Scientist: The target is a STAS domain-containing protein from Streptomyces.

Target sequence: MPDSVSRPTCIVEQYTSEGSWVVVVRGDLDMDTVPALREAMERAASALPVLILDVSEVSFADSTALNLLLRIHQTTTLRIAAAPAQMLRMLEVTGTDQVLNLYPSTEQACAATTR

Starting nanobody: QVQLQESGGGLVQAGGSLRLSCAASGTTISINGTGWYRQAPGKERELVASIFRGGFTYYADSVKGRFTISRDNAKNTVYLQMNSLKPEDTAVYYCAVNRRTRGIYGPPEKYWGQGTQVTVSS

Folding the sequences together gives this model.
């Protein structure tokens, strides 16, 4: 009964756009999916100065996910794009919305000229 | 307007402790994302610890288990208790608060203190 060595992941897509690295995620951001996401975001942060995380299809994020976002926020210009209402509510309840750079869409996050 | 006043820095031997204080005026301690940053010579400023609502906190890996961030709402003050200090902790320590006054999008406004020197000798 060999198991797959692949880890659970929330990553749907990654691409570059005009000097930004875009990571698109879906579903749950939690202790099971965060390790693979962390590795991808760390690679992106080392490669380009701007990292955009498209969270439009995220259904759940917990404290493990928030800690990752805060860590990456310190190492690069991280832009959180298209957060759904439930995710926005969690960011407001914790107050992390006061720190993280939020954008209403990936297009606006790509077009931004400030950190 | 927001003003931040740090205190508690100084010279301490390795293994020692210091407690930094950040008193804020012009905003309340409930403005979340109040944090401590440090900048060592020749390095970029890095986040050391932040305190958020509901007891949620963040710590950099280099200080986990040694530093504790806390707040006193009555005094509108955030603290950084630094234990088991190492020479590598030598830096200017800054507090910062974030404040949103124009909706939830774009970067929040960040306000910095003047900094307090922490020097850890061998």
């Amino acid at each position: 009964m060999p198991d797959s060595v692949s880890r659970p992941t929330c990553i749907v897509e990654q691409y570059t756009s005009e000097g930004s690295w875009v990571v698109v995620v879906r579903g749950d951001l939690d202790m099971d999916t965060v390790p693979a996401l962390r590795e991808a975001m760390e690679r992106a942060a080392s490669a380009l100065p701007v990292l955009i995380l498209d969270v439009s299809e995220v259904s759940f994020a917990d404290s493990t996910a928030l800690n990752l976002l805060l860590r990456i926020h310190q190492t690069t210009t991280l832009r959180i794009a298209a957060a759904p209402a439930q995710m926005l509510r969690m960011l407001e309840v914790t107050g992390t919305d006061q720190v993280l750079n939020l954008y209403p869409s990936t297009e606006q996050a790509c077009a931004a000229t400030t950190r | 307007q927001v003003q931040l006043q740090e205190s508690g820095g100084g010279l301490v031997q390795a293994g020692g402790s210091l407690r930094l204080s950040c008193a804020a005026s012009g905003t309340t301690i409930s403005i979340n994302g109040t944090g401590w940053y440090r900048q060592a010579p020749g390095k970029e400023r890095e986040l050391v610890a932040s305190i958020f609502r509901g007891g949620f906190t963040y710590y950099a890996d280099s200080v986990k288990g040694r530093f504790t961030i806390s707040r006193d709402n009555a005094k509108n003050t955030v603290y950084l208790q630094m234990n088991s200090l190492k020479p590598e902790d030598t830096a200017v320590y800054y507090c910062a608060v974030n404040r949103r006054t124009r909706g939830i999008y774009g970067p929040p406004e960040k306000y910095w203190g003047q900094g307090t020197q922490v020097t850890v000798s061998s």

Colleague: Everything said here about binding comes from computed structures and outcomes, with nothing measured.

Scientist: Numbering sequentially along each chain, the first round mutates the binder with F52R, R53V and P108W. In CDR2, F52 rests against target L70, G95, T96 and V99, while R53 hydrogen-bonds to the target backbone at E92, V93 and T94. In CDR3, P108 meets target Q98 and V99. What happens?

Colleague: Predicted affinity falls sharply, and no reliable complex emerges. Putting a charge on a largely nonpolar patch could be costly, but the three mutations can't be separated.

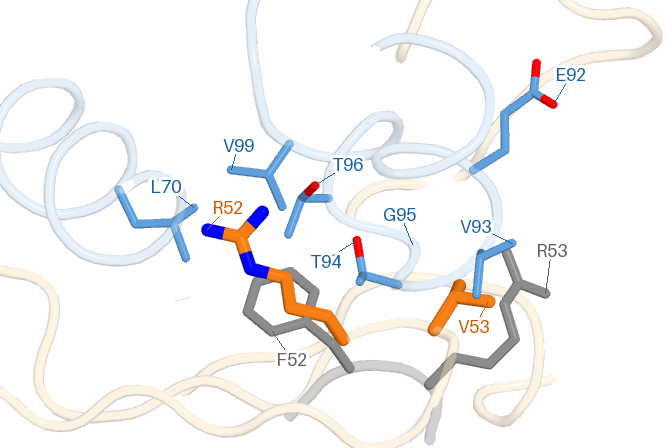
F52R and R53V overlaid on the earlier pose near target L70 and E92–T96, with old side chains gray, new ones orange and target residues blue. Each close-up shows one of several predicted models, with close polar atoms joined by dashes; a bond that most other predictions lack is treated as absent in the text.

Scientist: Next are N32M, Y58F and Y105L. N32 in CDR1 grazes target Q98, Y58 in CDR2 lies against target L70 and R71, and Y105 in CDR3 covers target L102, Y103 and P104.

Colleague: This variant underperforms the start in silico. F58 keeps its contacts and adds target N67, and M32 stays peripheral, but L105 retains only target P104. Leucine may cover that surface less well than a ring.

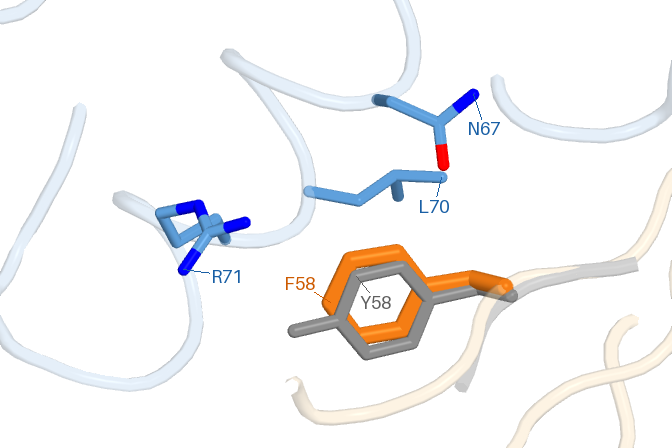
Y58F beside target N67, L70 and R71.

Scientist: What about R53F, R100H and I104L? In CDR3, R100 hydrogen-bonds to the target backbone at D97, Q98 and L100, and I104 touches target L88.

Colleague: Predicted affinity is lower. F53 loses the bonds to target E92 and V93, H100 bonds only to target D97, and L104 shifts to target D97 and L102. Arginine's long reach and hydrogen-bond donors probably suit these backbone carbonyls.

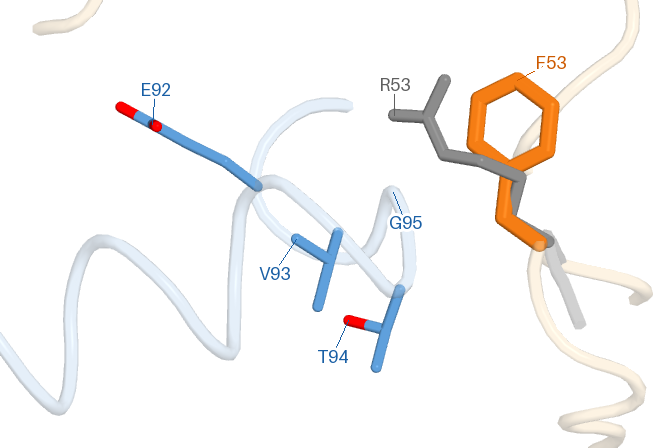
R53F beside target E92 through G95.

Scientist: Then N32S, G33A and F52Y? G33, in CDR1, only skims target V99, and F52 sits on the patch around target L70.

Colleague: That gives a predicted gain and becomes the running best. Y52 keeps the same partners and S32 remains marginal. The backbones of binder I31 and A33 now bond to target Q98, and binder G54 bonds to target T94. Alanine may steady CDR1, though no mutation is isolated.

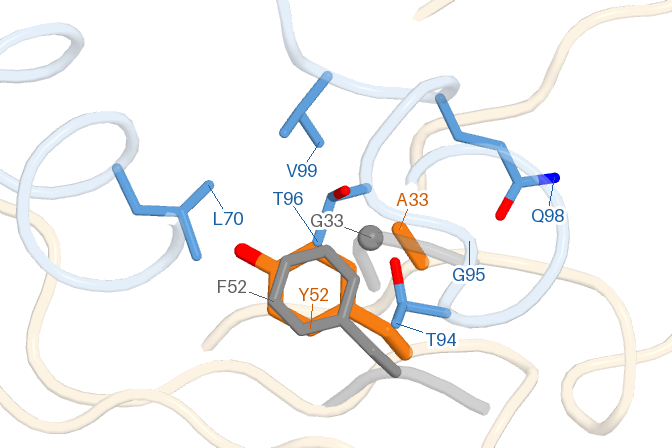
F52Y and G33A near target L70, T94–T96, Q98 and V99.

Scientist: From there, how do S32N, Y58D and N98T fare? S32 brushes target Q98, Y58 contacts target L70 and R71, and N98 in CDR3 touches target V99.

Colleague: They bring a large predicted loss. N32 and T98 keep those contacts. D58 forms a salt bridge with target R71, but binder framework residue D61 loses its own, and position 58 no longer covers target L70. The new charge pair may be poor compensation for a ring.

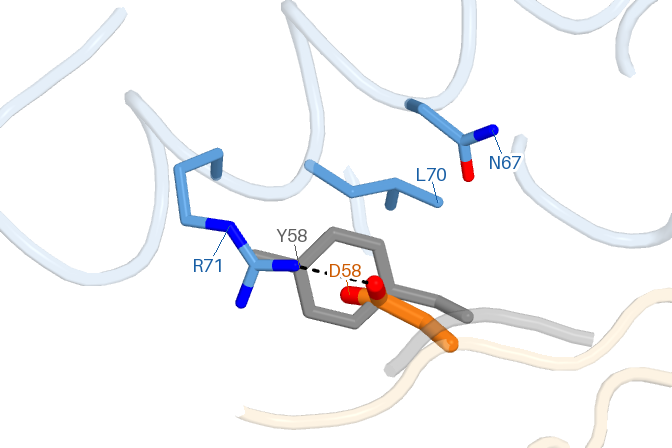
Y58D near target N67, L70 and R71.

Scientist: Now R53Q, N98G and R100Y. In the running best, R53 bonds to the target backbone at E92 and T94 and forms a salt bridge with target D97. N98 meets target V99, and R100 bonds to target D97 and L100.

Colleague: Predicted affinity decreases steeply. Q53 loses the salt bridge and the E92 bond, G98 leaves target V99, and Y100 rests on target Q98 without hydrogen bonds. Much of the polar anchoring goes at once, which plausibly explains it.

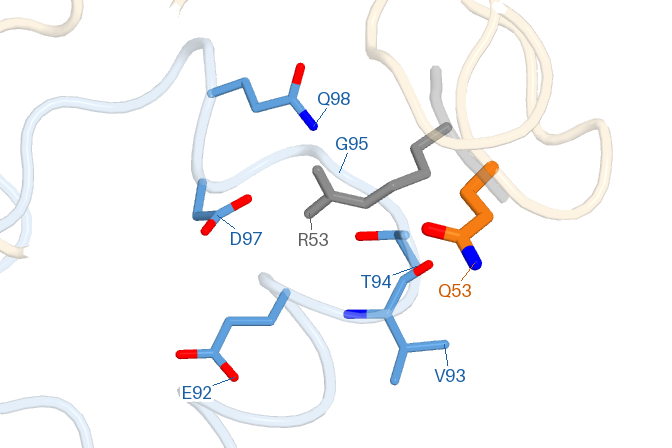
R53Q near target E92–G95, D97 and Q98.

Scientist: And I31Q, F56G and Y105M? I31 bonds through its backbone to target Q98, F56 in CDR2 lies against target S63, L66, L70 and T96, and Y105 covers target L102 through P104.

Colleague: The variant underperforms badly in silico. Q31 and M105 preserve their contacts, whereas G56 has no lasting ones. Stripping the ring from the target's helix is the likeliest cause.

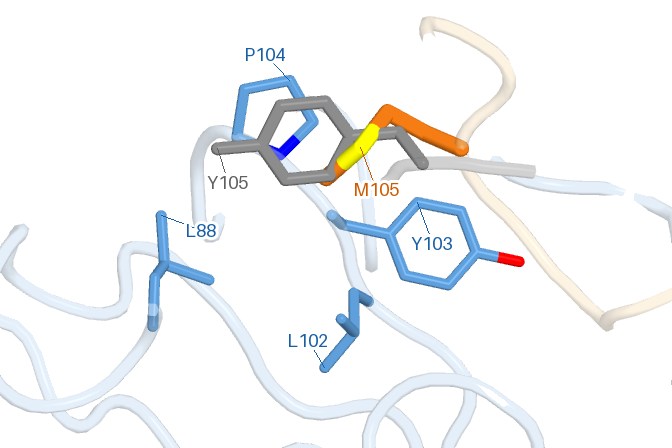
Y105M near target L88 and L102–P104.

Scientist: What does N98T do alone, where asparagine touches target V99?

Colleague: Predicted affinity increases, making this the running best. T98 still meets target V99, and binder R100 adds a bond to the backbone of target Q98. Threonine's methyl may suit the valine better. The earlier loss in a round containing N98T therefore probably came from Y58D or S32N.

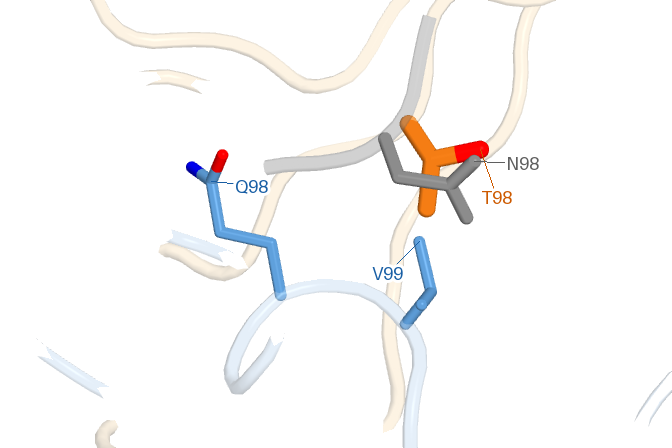
N98T beside target Q98 and V99.

Scientist: Next come Y58F, T98N and I104S. Y58 contacts target L70 and R71, T98 target V99, and I104 target L88, D97 and L102.

Colleague: Predicted affinity is much lower. F58 and N98 keep their partners, but S104 loses hold, and the CDR1 bonds to target Q98 disappear. Undoing the threonine probably adds to the cost of losing a hydrophobic side chain at 104.

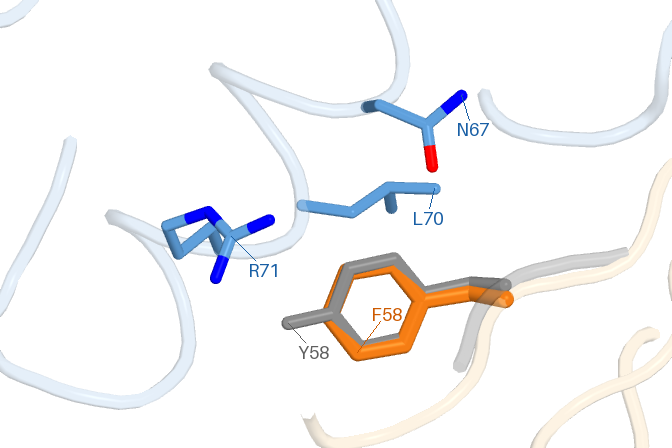
Y58F with target N67, L70 and R71.

Scientist: How about R53L, R100Y and Y105F? Both arginines bond to the target backbone, R53 also pairs with target D97, and Y105 lies along target L102 through P104, its backbone bonding to target R115.

Colleague: It's a large predicted loss, with no dependable binding arrangement to inspect. Removing both arginines seems a likelier cause than removing one hydroxyl.

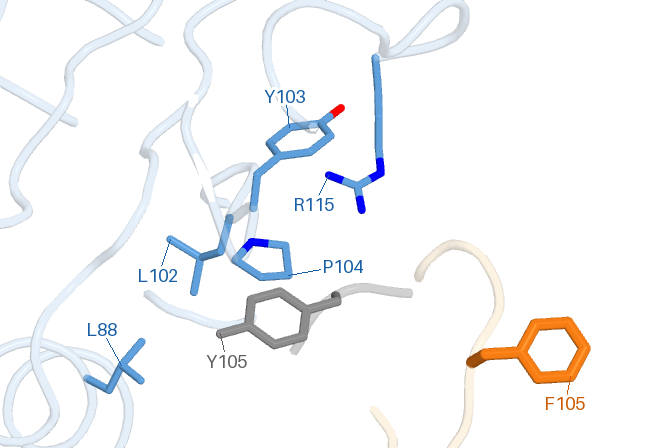
Y105F overlaid on the earlier pose near target L88, L102–P104 and R115.

Scientist: Y52V comes by itself, replacing the ring that spans target L70, G95, T96 and V99.

Colleague: Predicted affinity drops a long way. V52 reaches only target G95, and binder T98 loses target V99. Valine is hydrophobic but apparently too small to fill this space.

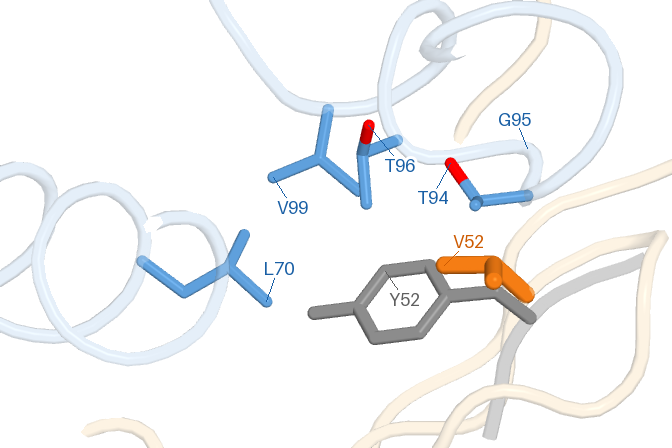
Y52V near target L70, T94–T96 and V99.

Scientist: Then R53Q, Y58Q and Y105W? R53 holds target E92 and D97, Y58 meets target L70 and R71, and Y105 covers target L102 through P104.

Colleague: This underperforms the running best by a wide margin in silico. Q53 makes only glancing contacts, Q58 loses target R71, and the CDR1 bonds to target Q98 vanish. W105 still covers its patch, though without the bond to target R115, so I suspect the CDR2 mutations more.

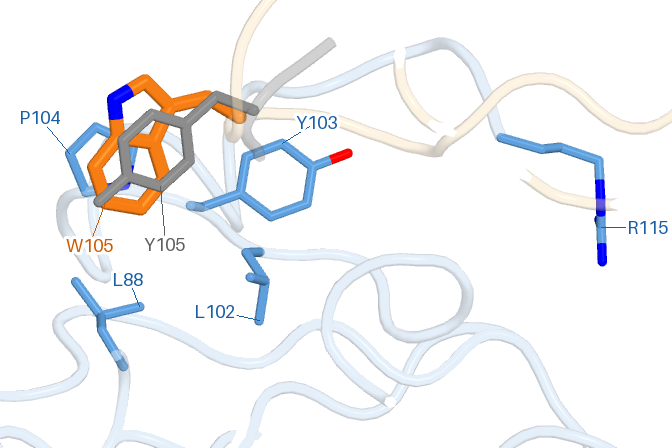
Y105W near target L88, L102–P104 and R115.

Scientist: What of S32Y, T101P and P108D? S32 grazes target Q98, T101 in CDR3 has no persistent contact, and P108 skims target Q98 and R115.

Colleague: The variant outperforms in silico and becomes the running best. Y32 and P101 make no stable contact, and D108 only brushes target Q98, so their own contacts don't explain it. Binder R100, however, gains bonds to target N101 and the backbone of target V99. Proline may stiffen the loop next to that arginine.

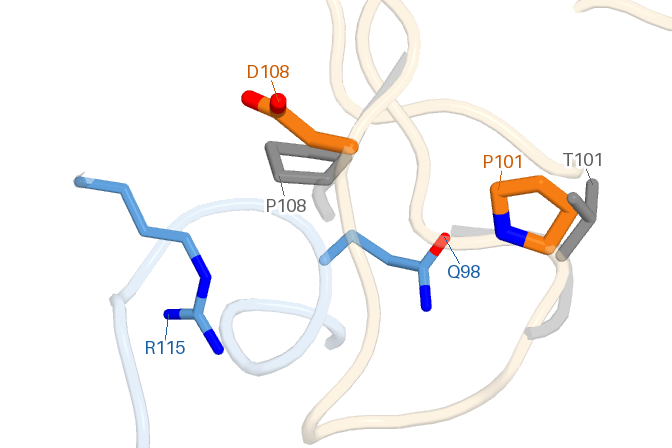
P108D and T101P with target Q98 and R115.

Scientist: Now Y52N, Y105F and G106L. Y52 and Y105 occupy their usual patches, around target L70 and L102 respectively, while G106 in CDR3 has no regular partner.

Colleague: Predicted affinity is far lower, and the complex is too uncertain to read. Shrinking position 52 would fit the valine result, though the other mutations may contribute.

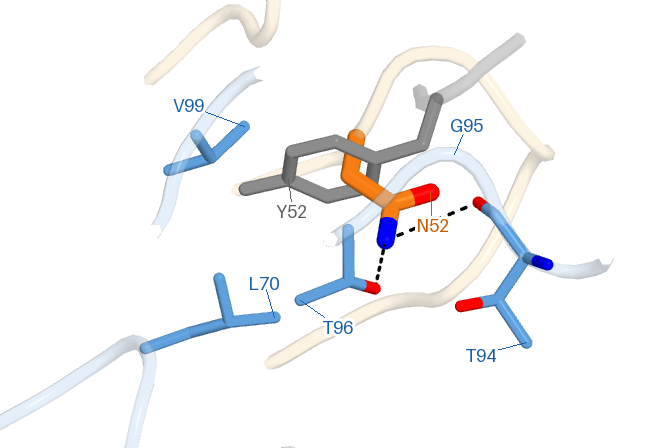
Y52N overlaid on the earlier pose near target L70, T94–T96 and V99.

Scientist: And R100N alone? The arginine now bonds to target N101 and the target backbone at D97, V99 and L100.

Colleague: A large predicted loss follows. N100 engages only target Q98, and binder T98 and I104 lose contacts too. Asparagine seems too short to maintain a network that also holds the surrounding loop in place.

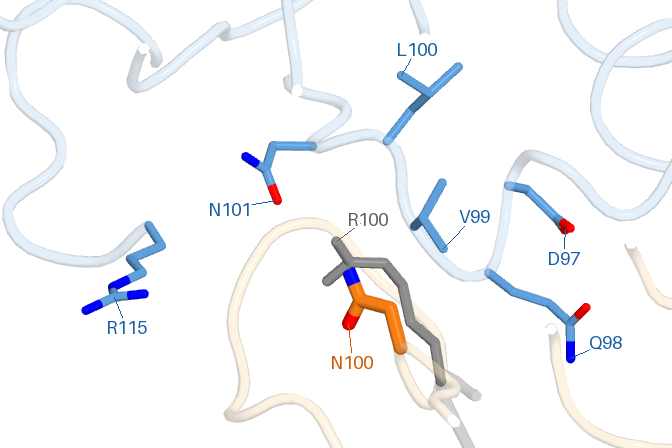
R100N near target D97–N101 and R115.

Scientist: What happens with T57L, R100T and G106W? T57 in CDR2 grazes target N67, R100 makes that same network, and G106 has no lasting contact.

Colleague: Predicted affinity decreases greatly. T100 bonds only to the backbone of target Q98, while L57 and W106 remain on the fringe. A new salt bridge between binder D61 and target R38 doesn't compensate. Losing the arginine is probably enough to explain it.

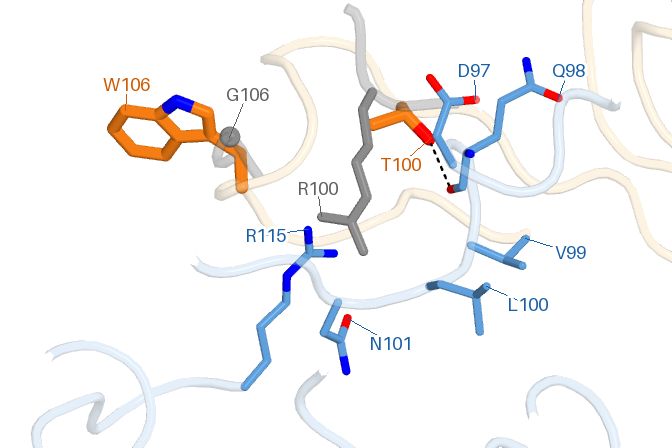
R100T and G106W near target D97–N101 and R115.

Scientist: How does R53Y do alone? R53 bonds to the backbone of target E92, touches target G95 and Q98, and pairs with target D97.

Colleague: Predicted affinity is lower. Y53 keeps only target G95, suggesting that a ring can't replace the arginine's charge and hydrogen bonding.

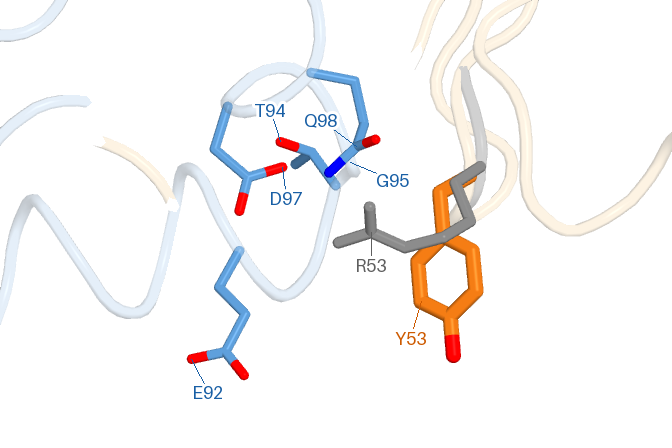
R53Y near target E92, T94, G95, D97 and Q98.

Scientist: Which design is best overall?

Colleague: The one carrying N32Y, G33A, F52Y, N98T, T101P and P108D. Its predicted affinity is far higher than the start's, and its interface is modelled with confidence.

Final nanobody: QVQLQESGGGLVQAGGSLRLSCAASGTTISIYATGWYRQAPGKERELVASIYRGGFTYYADSVKGRFTISRDNAKNTVYLQMNSLKPEDTAVYYCAVTRRPRGIYGPDEKYWGQGTQVTVSS

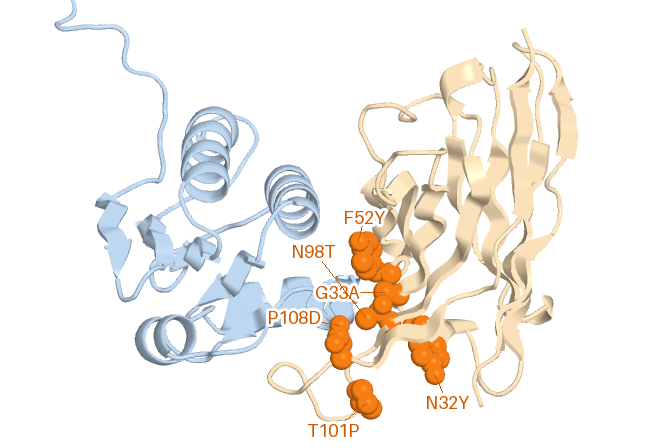
The final complex, with the target pale blue, the binder pale orange and side chains that differ from the start as orange spheres.

Scientist: So what does this target want from a binder?

Colleague: The predictions favor aromatic rings at binder 52, 56 and 58, surrounding target L70, with Y52 also reaching target V99. They favor arginines at 53 and 100, binding target D97 and the backbone from E92 to L100, and threonine over asparagine at 98. Binder I104 and Y105 cover target L88 and the strand around L102, while framework L47 and D61 meet target Q74 and R71.

The clearest things to avoid, each tested alone, are shrinking Y52, shortening R100 and swapping R53 for a ring. Evidence from combined mutations also argues against small or polar replacements at 56, 58 and 104. The predicted gains all come with the binder's rings and arginines retained, and with adjustments in or around those anchors.